# Nanobody design against a Desulfovibrio IscA/HesB family protein

The target is an IscA/HesB family protein from Desulfovibrio: MITLSESASKELASFFASHDDAKKSIRVFFAPGGCCGPVASMALDDASDSDETEVLDGITFCMQKDLYEKVGAVSVDLGYMGFSITTERPFADPGQSSCSSCGGSCSSCH

The starting nanobody, numbered sequentially along its chain: DVQLQASGGGSVQAGGSLRLSCVASQNLFYFPDMGWYRQVPGSQRERVALIYRGLVEFAGSVEGRFTISRDNAKNSIYLQMNNLKPEDSAVYYCRASSGGEYWGQGTQVTVSS

Predicted complex (target, then binder):
């Protein structure tokens, strides 16, 4: 379900070391508001009955079962701008042409 | 020396919205750990929201009503506060961490019923 790069795993460990009161449960989800459509995101949140869960390096990762079916495996890496999240399959529907029209209108996204 | 300037506070009716801004004197690349705290007189300062390299956390009392965002070009983070309640009235402080801890001056938020 979830793959953490070495960089991402170390950085999450650093976060929890500096925030020992934070719950060790991370939700992967897609948030609206990218100019090219929904954006893969992470937030601290407890798992629910509707989630697929996996424990990696002492951290519980969860994502909705319907989401996991749609996008497949999730990879978490650490880039220049922070955590970078990619999925095996795209989240956006094929009929969502935001990226093609967003090419002209994504000038504000850089 | 690192400086954080918070702004955007004010008075608003219950159900209203406010957007707080926090501008850092340096590039946010050096502050992977930033957030907002609030304090009412007689209580300890409590964490409202944080953003750590894109990972976010919210206090349960504000979940679903507040969002936090980052604009690296402006060296700023923002707290968008929607559906405000009288219980949200407090002095709000911006915090950044990078080997040390830095606080902005508070900005007062007052929500009238």
């Amino acid at each position: 379900m979830i793959t953490l790069s070495e960089s991402a795993s170390k950085e999450l460990a650093s976060f929890f070391a500096s925030h020992d009161d934070a719950k060790k449960s991370i939700r992967v989800f897609f948030a609206p508001g990218g100019c090219c459509g929904p954006v893969a995101s992470m937030a601290l949140d407890d798992a629910s009955d509707s989630d697929e869960t996996e424990v990696l390096d002492g951290i519980t990762f969860c994502m909705q079962k319907d989401l996991y079916e749609k996008v497949g495996a999730v990879s978490v890496d650490l880039g220049y701008m922070g955590f970078s999240i990619t999925t095996e399959r795209p989240f956006a529907d094929p009929g969502q042409s935001s990226c093609s029209s967003c090419g002209g209108s994504c000038s504000s996204c850089h | 020396d690192v400086q954080l300037q918070a702004s955007g506070g004010g008075s608003v009716q219950a159900g209203g919205s406010l957007r707080l801004s926090c501008v850092a004197s340096q590039n946010l690349f050096y502050f992977p750990d930033m957030g907002w705290y609030r304090q009412v007189p007689g209580s300890q300062r409590e964490r409202v929201a944080l953003i750590y390299r894109g990972l976010v956390e919210f206090a349960g009392s504000v979940e679903g009503r507040f969002t936090i965002s980052r604009d690296n070009a402006k060296n700023s983070i923002y707290l968008q506060m929607n559906n405000l309640k009288p219980e949200d009235s407090a002095v709000y402080y911006c915090r950044a961490s990078s080997g040390g801890e830095y606080w902005g001056q508070g900005t007062q938020v007052t929500v009238s019923s």

Every structure and every effect on binding described here comes from computation, not experiment.

## CDR2 and the target's hydrophobic patch

The first variant combines L50V, R53L and G54L in the binder's CDR2 loop. L50 rests on target F15, and G54 grazes target M42. R53 forms a salt bridge with target E11, lies against G82 and F83, and makes a backbone hydrogen bond with F83. Against the starting design, our first template, this variant loses heavily on predicted affinity. No reliable bound structure emerges, so the lost charge and the added bulk at position 54 are only suspects.

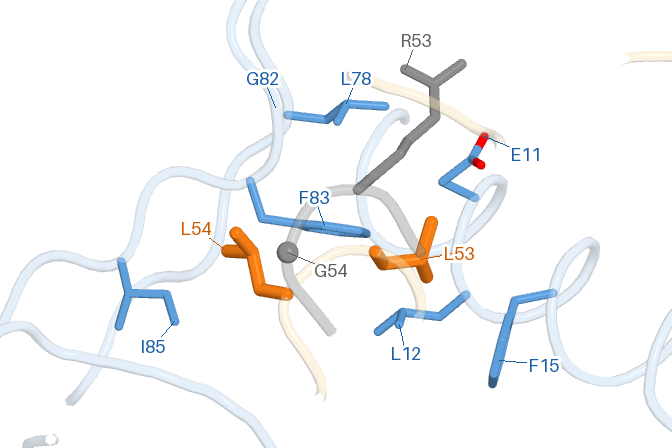
R53L and G54L near target E11, F15 and F83, with old side chains in gray, new ones in orange and target residues in blue. Each close-up shows one of several predicted models, with close polar atoms joined by dashes; only those that persist from model to model count as bonds in the text.

Next come M34L and L55M. Binder M34 has no lasting contact with the target, while L55 sits among target F15, M42, A43, L44 and F83. The verdict is improved predicted binding, and both changes enter the template. M55 gives up target A43 but reaches L12 and I26, although binder R70 loses a hydrogen bond to the backbone of target M81. Flexible methionine may fit this greasy patch better, but L34, still off the interface, could contribute indirectly.

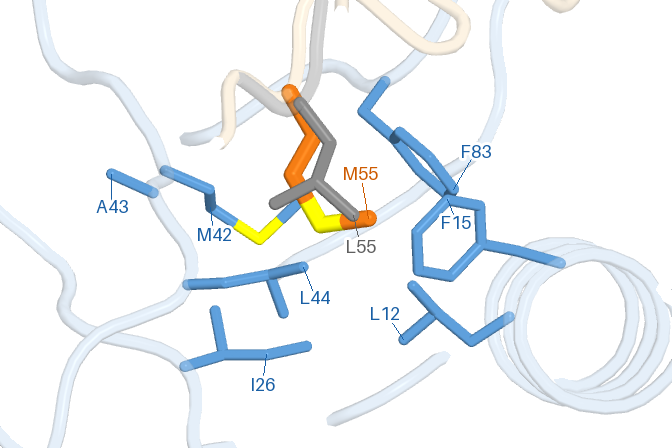
L55M among target L12, F15, I26, M42, L44 and F83.

Y52R, G54I and E57D follow. Binder Y52 hydrogen-bonds to target E11 and leans on F15 and F83, G54 skims target M42, and E57 touches target L44. The computed call is much worse binding. With no dependable pose to inspect, one guess is that arginine poorly replaces a ring nestled against other rings.

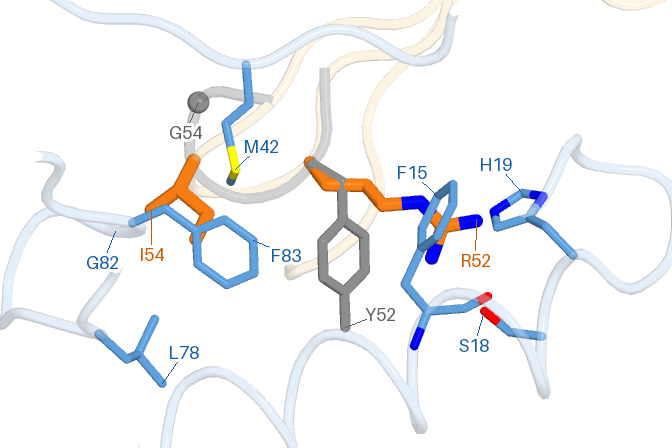
Y52R and G54I overlaid on the template's pose, near target F15, H19, M42 and F83.

Another variant joins Y52S and G54R to V56L. Alongside the tyrosine and glycine just described, binder V56 touches target A43 and pairs its backbone with those of M42 and L44. Following these changes, the complex shows severely impaired binding in the prediction. Its arrangement is uncertain, but serine removes the aromatic surface, and arginine may not fit where glycine does.

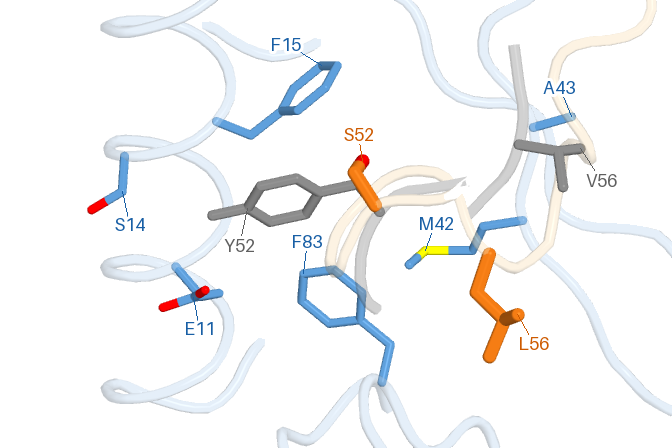
V56L and Y52S overlaid on the template's pose, near target E11, F15, M42 and A43.

F29R, Y52W and M55A alter the binder's contact with target Y80 and M81, its ring beside target E11, and its methionine in the hydrophobic patch, respectively. Against the template, the variant loses by a wide margin on predicted affinity. It cannot be placed confidently. Alanine would probably leave the patch underfilled, though either other change could also hurt.

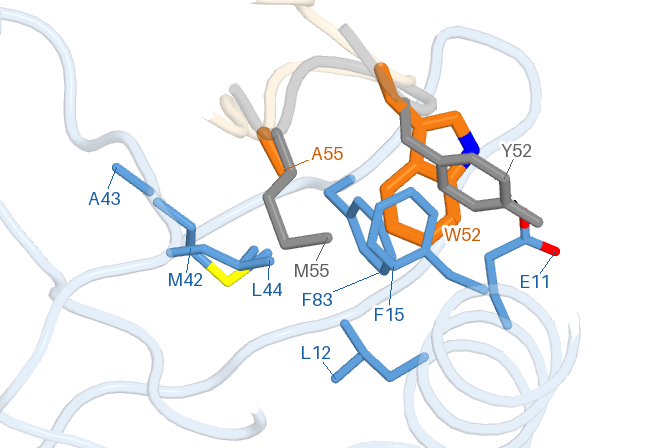
Y52W and M55A beside target E11, L12, F15, M42 and F83.

## Around target F15, H19 and the M42–L44 strand

P32S and L50Y pair a binder proline that makes no regular target contact with the leucine resting on target F15. The verdict is sharply reduced predicted binding. No convincing complex forms in the model, perhaps because tyrosine is too bulky for the space beside the target's helix. Replacing proline could also loosen CDR1.

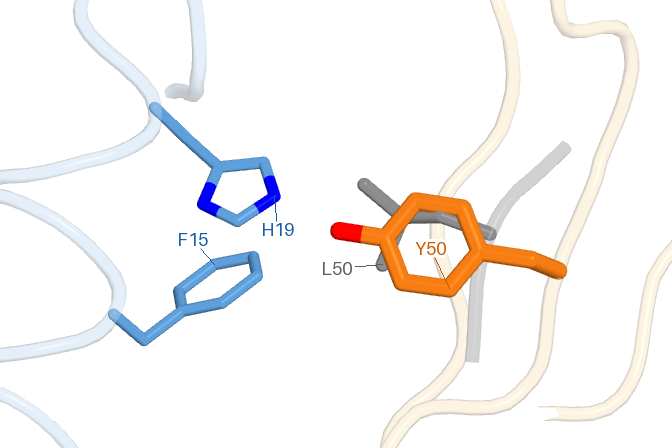
L50Y beside target F15 and H19.

The next changes are Y30R, V56L and S97A. Of these binder residues, only V56 consistently touches the target, along its M42–L44 strand. The computed call is better binding, and all three join M34L and L55M in the template. L56 keeps the same backbone bonds and contact with target A43, R30 and A97 stay off the interface, and binder L50 now also reaches target H19. These modest differences do not reveal which change helps.

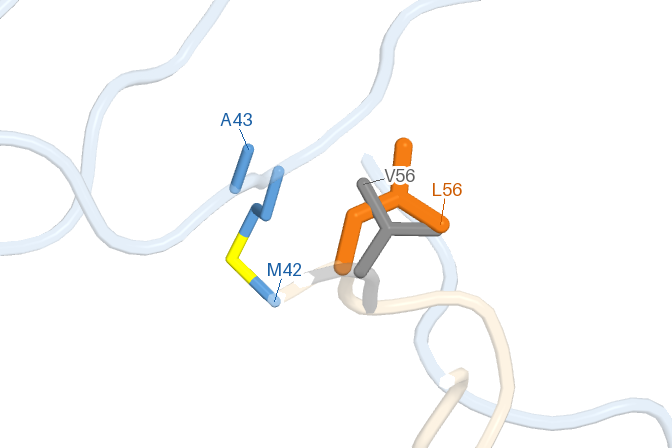
V56L beside target M42 and A43.

D33H, M55L and L56I come next. Binder D33 hydrogen-bonds to target H19, M55 fills the hydrophobic patch, and L56 pairs with the target strand. Following these changes, the complex shows greatly impaired predicted binding. H33 disengages, binder R47 loses its own hydrogen bond to H19, and L55 trades target L12 for A43. I56 preserves the strand pairing. The losses around H19 and L12 may outweigh a new salt bridge from binder E63 to target K23 and a contact from binder N72 to target M81.

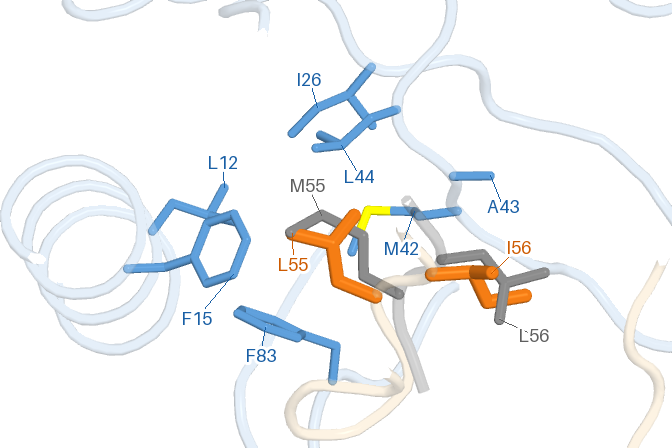
M55L and L56I among target L12, F15, I26, M42, A43 and L44.

L50Y, R53V and G54L replace the binder's leucine on target F15 and H19, its arginine paired with target E11, and its glycine near target M42. Against the template, this variant loses badly on predicted affinity. No trustworthy pose results, which would fit crowding at positions 50 or 54, compounded by the missing salt bridge.

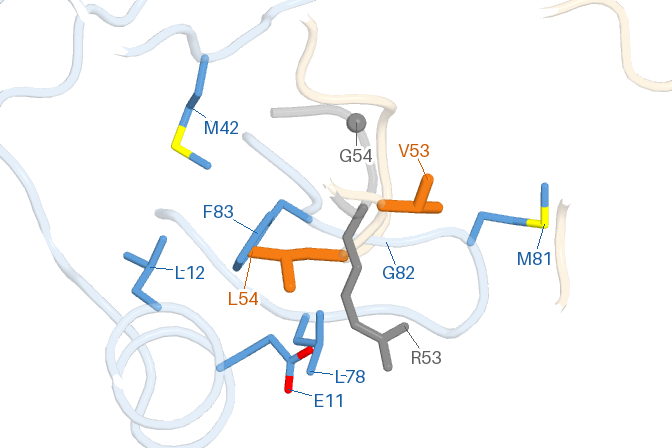
R53V and G54L overlaid on the template's pose, near target E11, M42, G82 and F83.

D33Y and L50V both change binder neighbours of target H19: the aspartate that hydrogen-bonds to it and the leucine that spans it and F15. The verdict is a large drop in predicted binding. Y33 lies against H19 without the hydrogen bond, and the shorter V50 falls out of contact. Binder R47 loses its links to target H19 and D21, while binder A73 picks up target S108. Packing alone seems a poor substitute for this polar network.

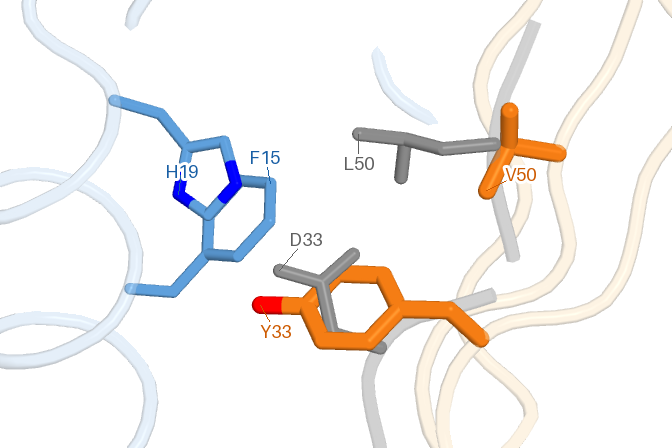
D33Y and L50V beside target F15 and H19.

## The aromatic contact beside target E11

Y52H, G54L and L56E change the binder's ring on target E11, F15 and F83, its glycine by target M42, and its leucine on target A43. The computed call is far worse binding. The bound arrangement is unresolved. Histidine offers less hydrophobic surface than tyrosine, but losing glycine or putting a charge beside the strand could matter as much.

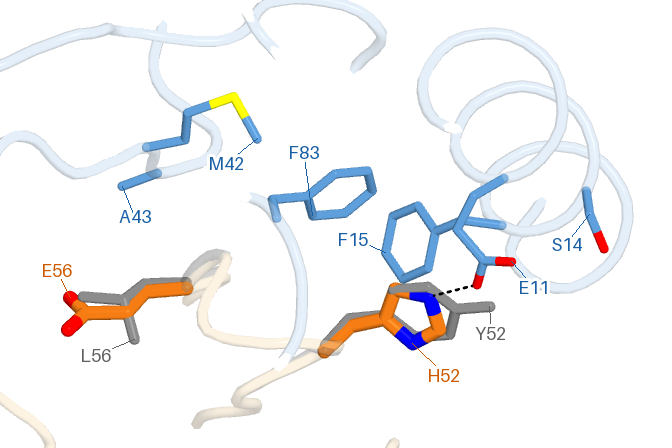
Y52H and L56E near target E11, F15, M42, A43 and F83.

Y52F, R53Y and L56I alter both binder partners of target E11, along with the strand-pairing leucine. Following these changes, the modelled complex shows strongly impaired binding. F52 keeps its packing but has no hydroxyl for E11. Y53 hydrogen-bonds to E11 and reaches target L78, yet loses the salt bridge and the backbone bond to F83. I56 leaves the strand, and M55 loses target L12 and F15. Since isoleucine holds the strand in an earlier variant, the combination probably shifts the loop.

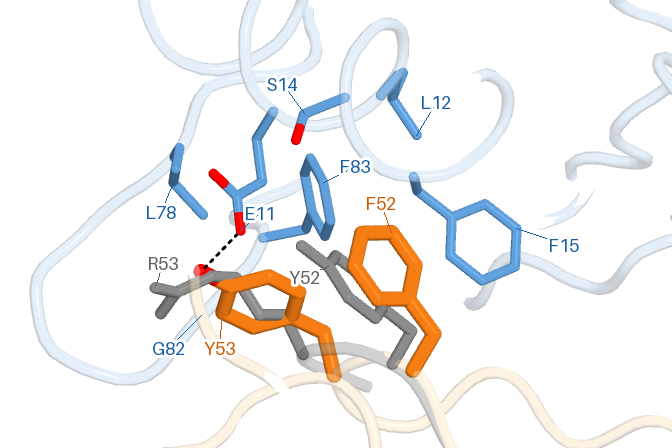
R53Y and Y52F among target E11, F15, L78, G82 and F83.

D33N, L50W and Y52D replace binder residues that together cover target H19, F15, E11 and F83. Against the template, the variant loses a great deal of predicted affinity. Its contacts cannot be assigned reliably. Plausibly, D52 repels target E11 while tryptophan overfills the space beside F15.

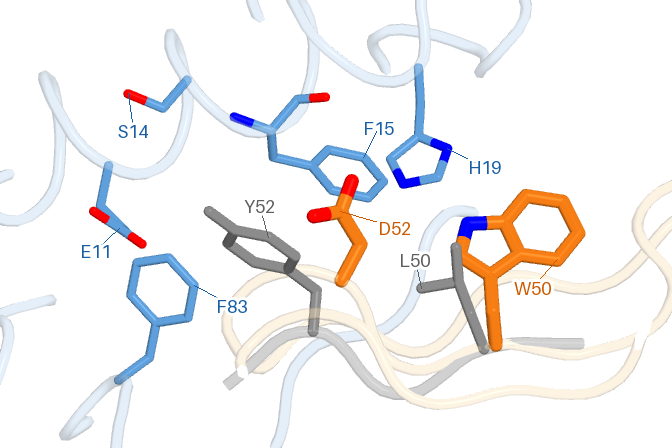
Y52D and L50W overlaid on the template's pose, near target E11, F15, H19 and F83.

Y52F returns with M55L and E57R. In the template, Y52 bonds to target E11, M55 reaches target L12, and E57 touches target L44. The verdict is reduced predicted binding. R57 gains a salt bridge with target D21 and contact with A22, but F52 loses the E11 hydrogen bond and L55 no longer reaches L12. Binder R47 also loses its hydrogen bond to target H19, and L50 its packing there. The new charge pair apparently cannot cover these losses.

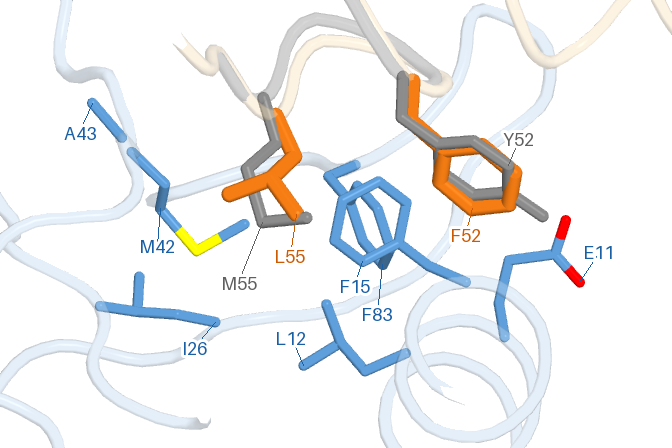
M55L and Y52F among target E11, L12, F15, I26, M42 and F83.

## Between target E11 and F83

R53Y and R95L remove two binder arginines, one salt-bridged to target E11 and one in CDR3 that just brushes target H19. The computed call is much worse binding. Y53 keeps the backbone bond to target F83 and adds L78, but makes no polar link to E11. L95 sits clear of the target, and binder D33 and R47 both lose their hydrogen bonds to H19, suggesting that R95 helps organize that corner. The salt bridge from binder E63 to target K23 reappears without rescuing the variant.

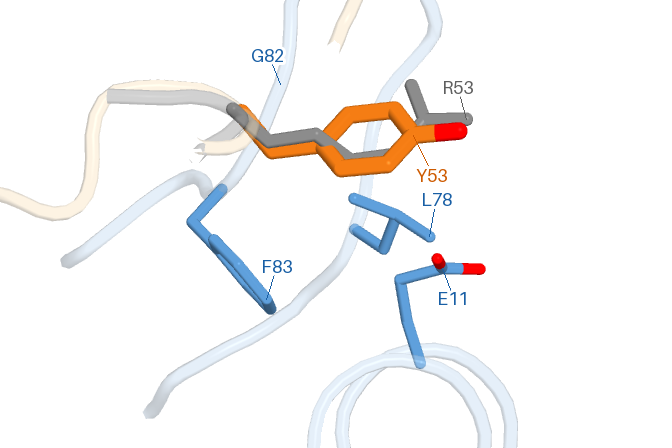
R53Y beside target E11, L78, G82 and F83.

D33G, R53K and R95P change the same arginines, plus the binder aspartate bonded to target H19. Following these changes, the complex is predicted to show severely impaired binding. No clear pose is found. Lysine retains the positive charge, but glycine and proline could disturb the backbone, so this says little about lysine alone.

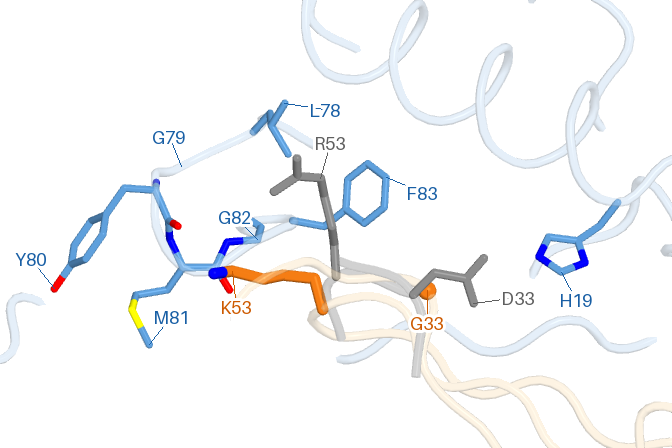
R53K and D33G overlaid on the template's pose, near target H19, L78, G82 and F83.

L50V and R53N shorten the binder side chains that reach target F15 and H19 and target E11, respectively. Against the template, the variant loses on predicted affinity. V50 only skims its former partners. N53 keeps the backbone bond to target F83, adds L78, and hydrogen-bonds to E11 in place of the salt bridge. Thinner packing and the lost charge pair may both contribute.

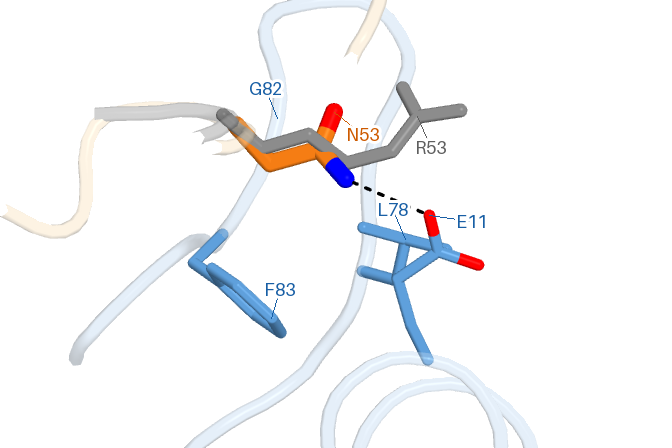
R53N beside target E11, L78, G82 and F83.

Y52F and R53M replace the binder residues that give target E11 a hydrogen bond and a salt bridge. The verdict is reduced binding in the prediction. Both new residues preserve the earlier packing, and M53 keeps the backbone bond to target F83 while adding L78. With so much intact, the missing polar links to E11 are the likeliest cause.

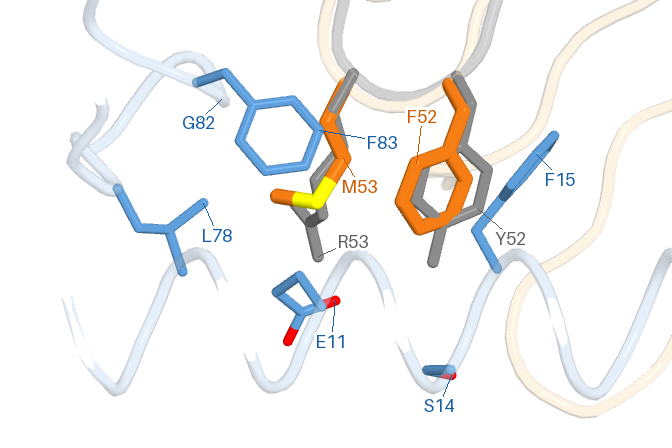
R53M and Y52F near target E11, F15, L78, G82 and F83.

## The whole interface

The best design carries Y30R, M34L, L55M, V56L and S97A. It is predicted to bind far better than the starting nanobody, with moderate confidence in its modelled interface.

Its sequence is: DVQLQASGGGSVQAGGSLRLSCVASQNLFRFPDLGWYRQVPGSQRERVALIYRGMLEFAGSVEGRFTISRDNAKNSIYLQMNNLKPEDSAVYYCRAASGGEYWGQGTQVTVSS

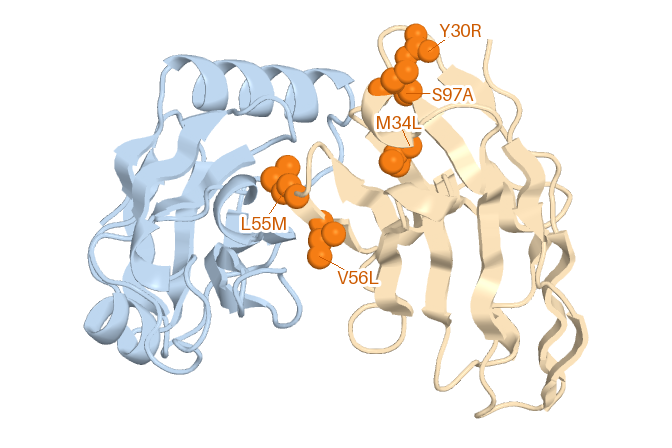
The final complex, with the target in pale blue, the binder in pale orange and side chains that differ from the start as orange spheres.

The predictions favor a binder that centres CDR2 on the target's hydrophobic patch. At binder position 55, they prefer a long, flexible, nonpolar side chain, with methionine reaching target L12, F15, I26, M42, L44 and F83. Position 56 pairs its backbone with the target strand and accommodates leucine. Leucine also suits position 50, where valine makes little contact and every variant with an aromatic residue fares much worse.

Around that core, the favored contacts are polar. Binder Y52 supplies a ring for target F15 and F83 and a hydroxyl for E11, while R53 adds a salt bridge to E11 and a backbone bond to F83. Binder D33 and R47 hydrogen-bond to target H19, and R47 also pairs with target D21.

The predictions argue against putting a large side chain in place of binder G54, exchanging the polar links to target E11 for extra packing, or gaining peripheral salt bridges at the expense of the network around target H19. Because every variant combines changes, these preferences are inferred from recurring patterns, and no single change can claim the credit.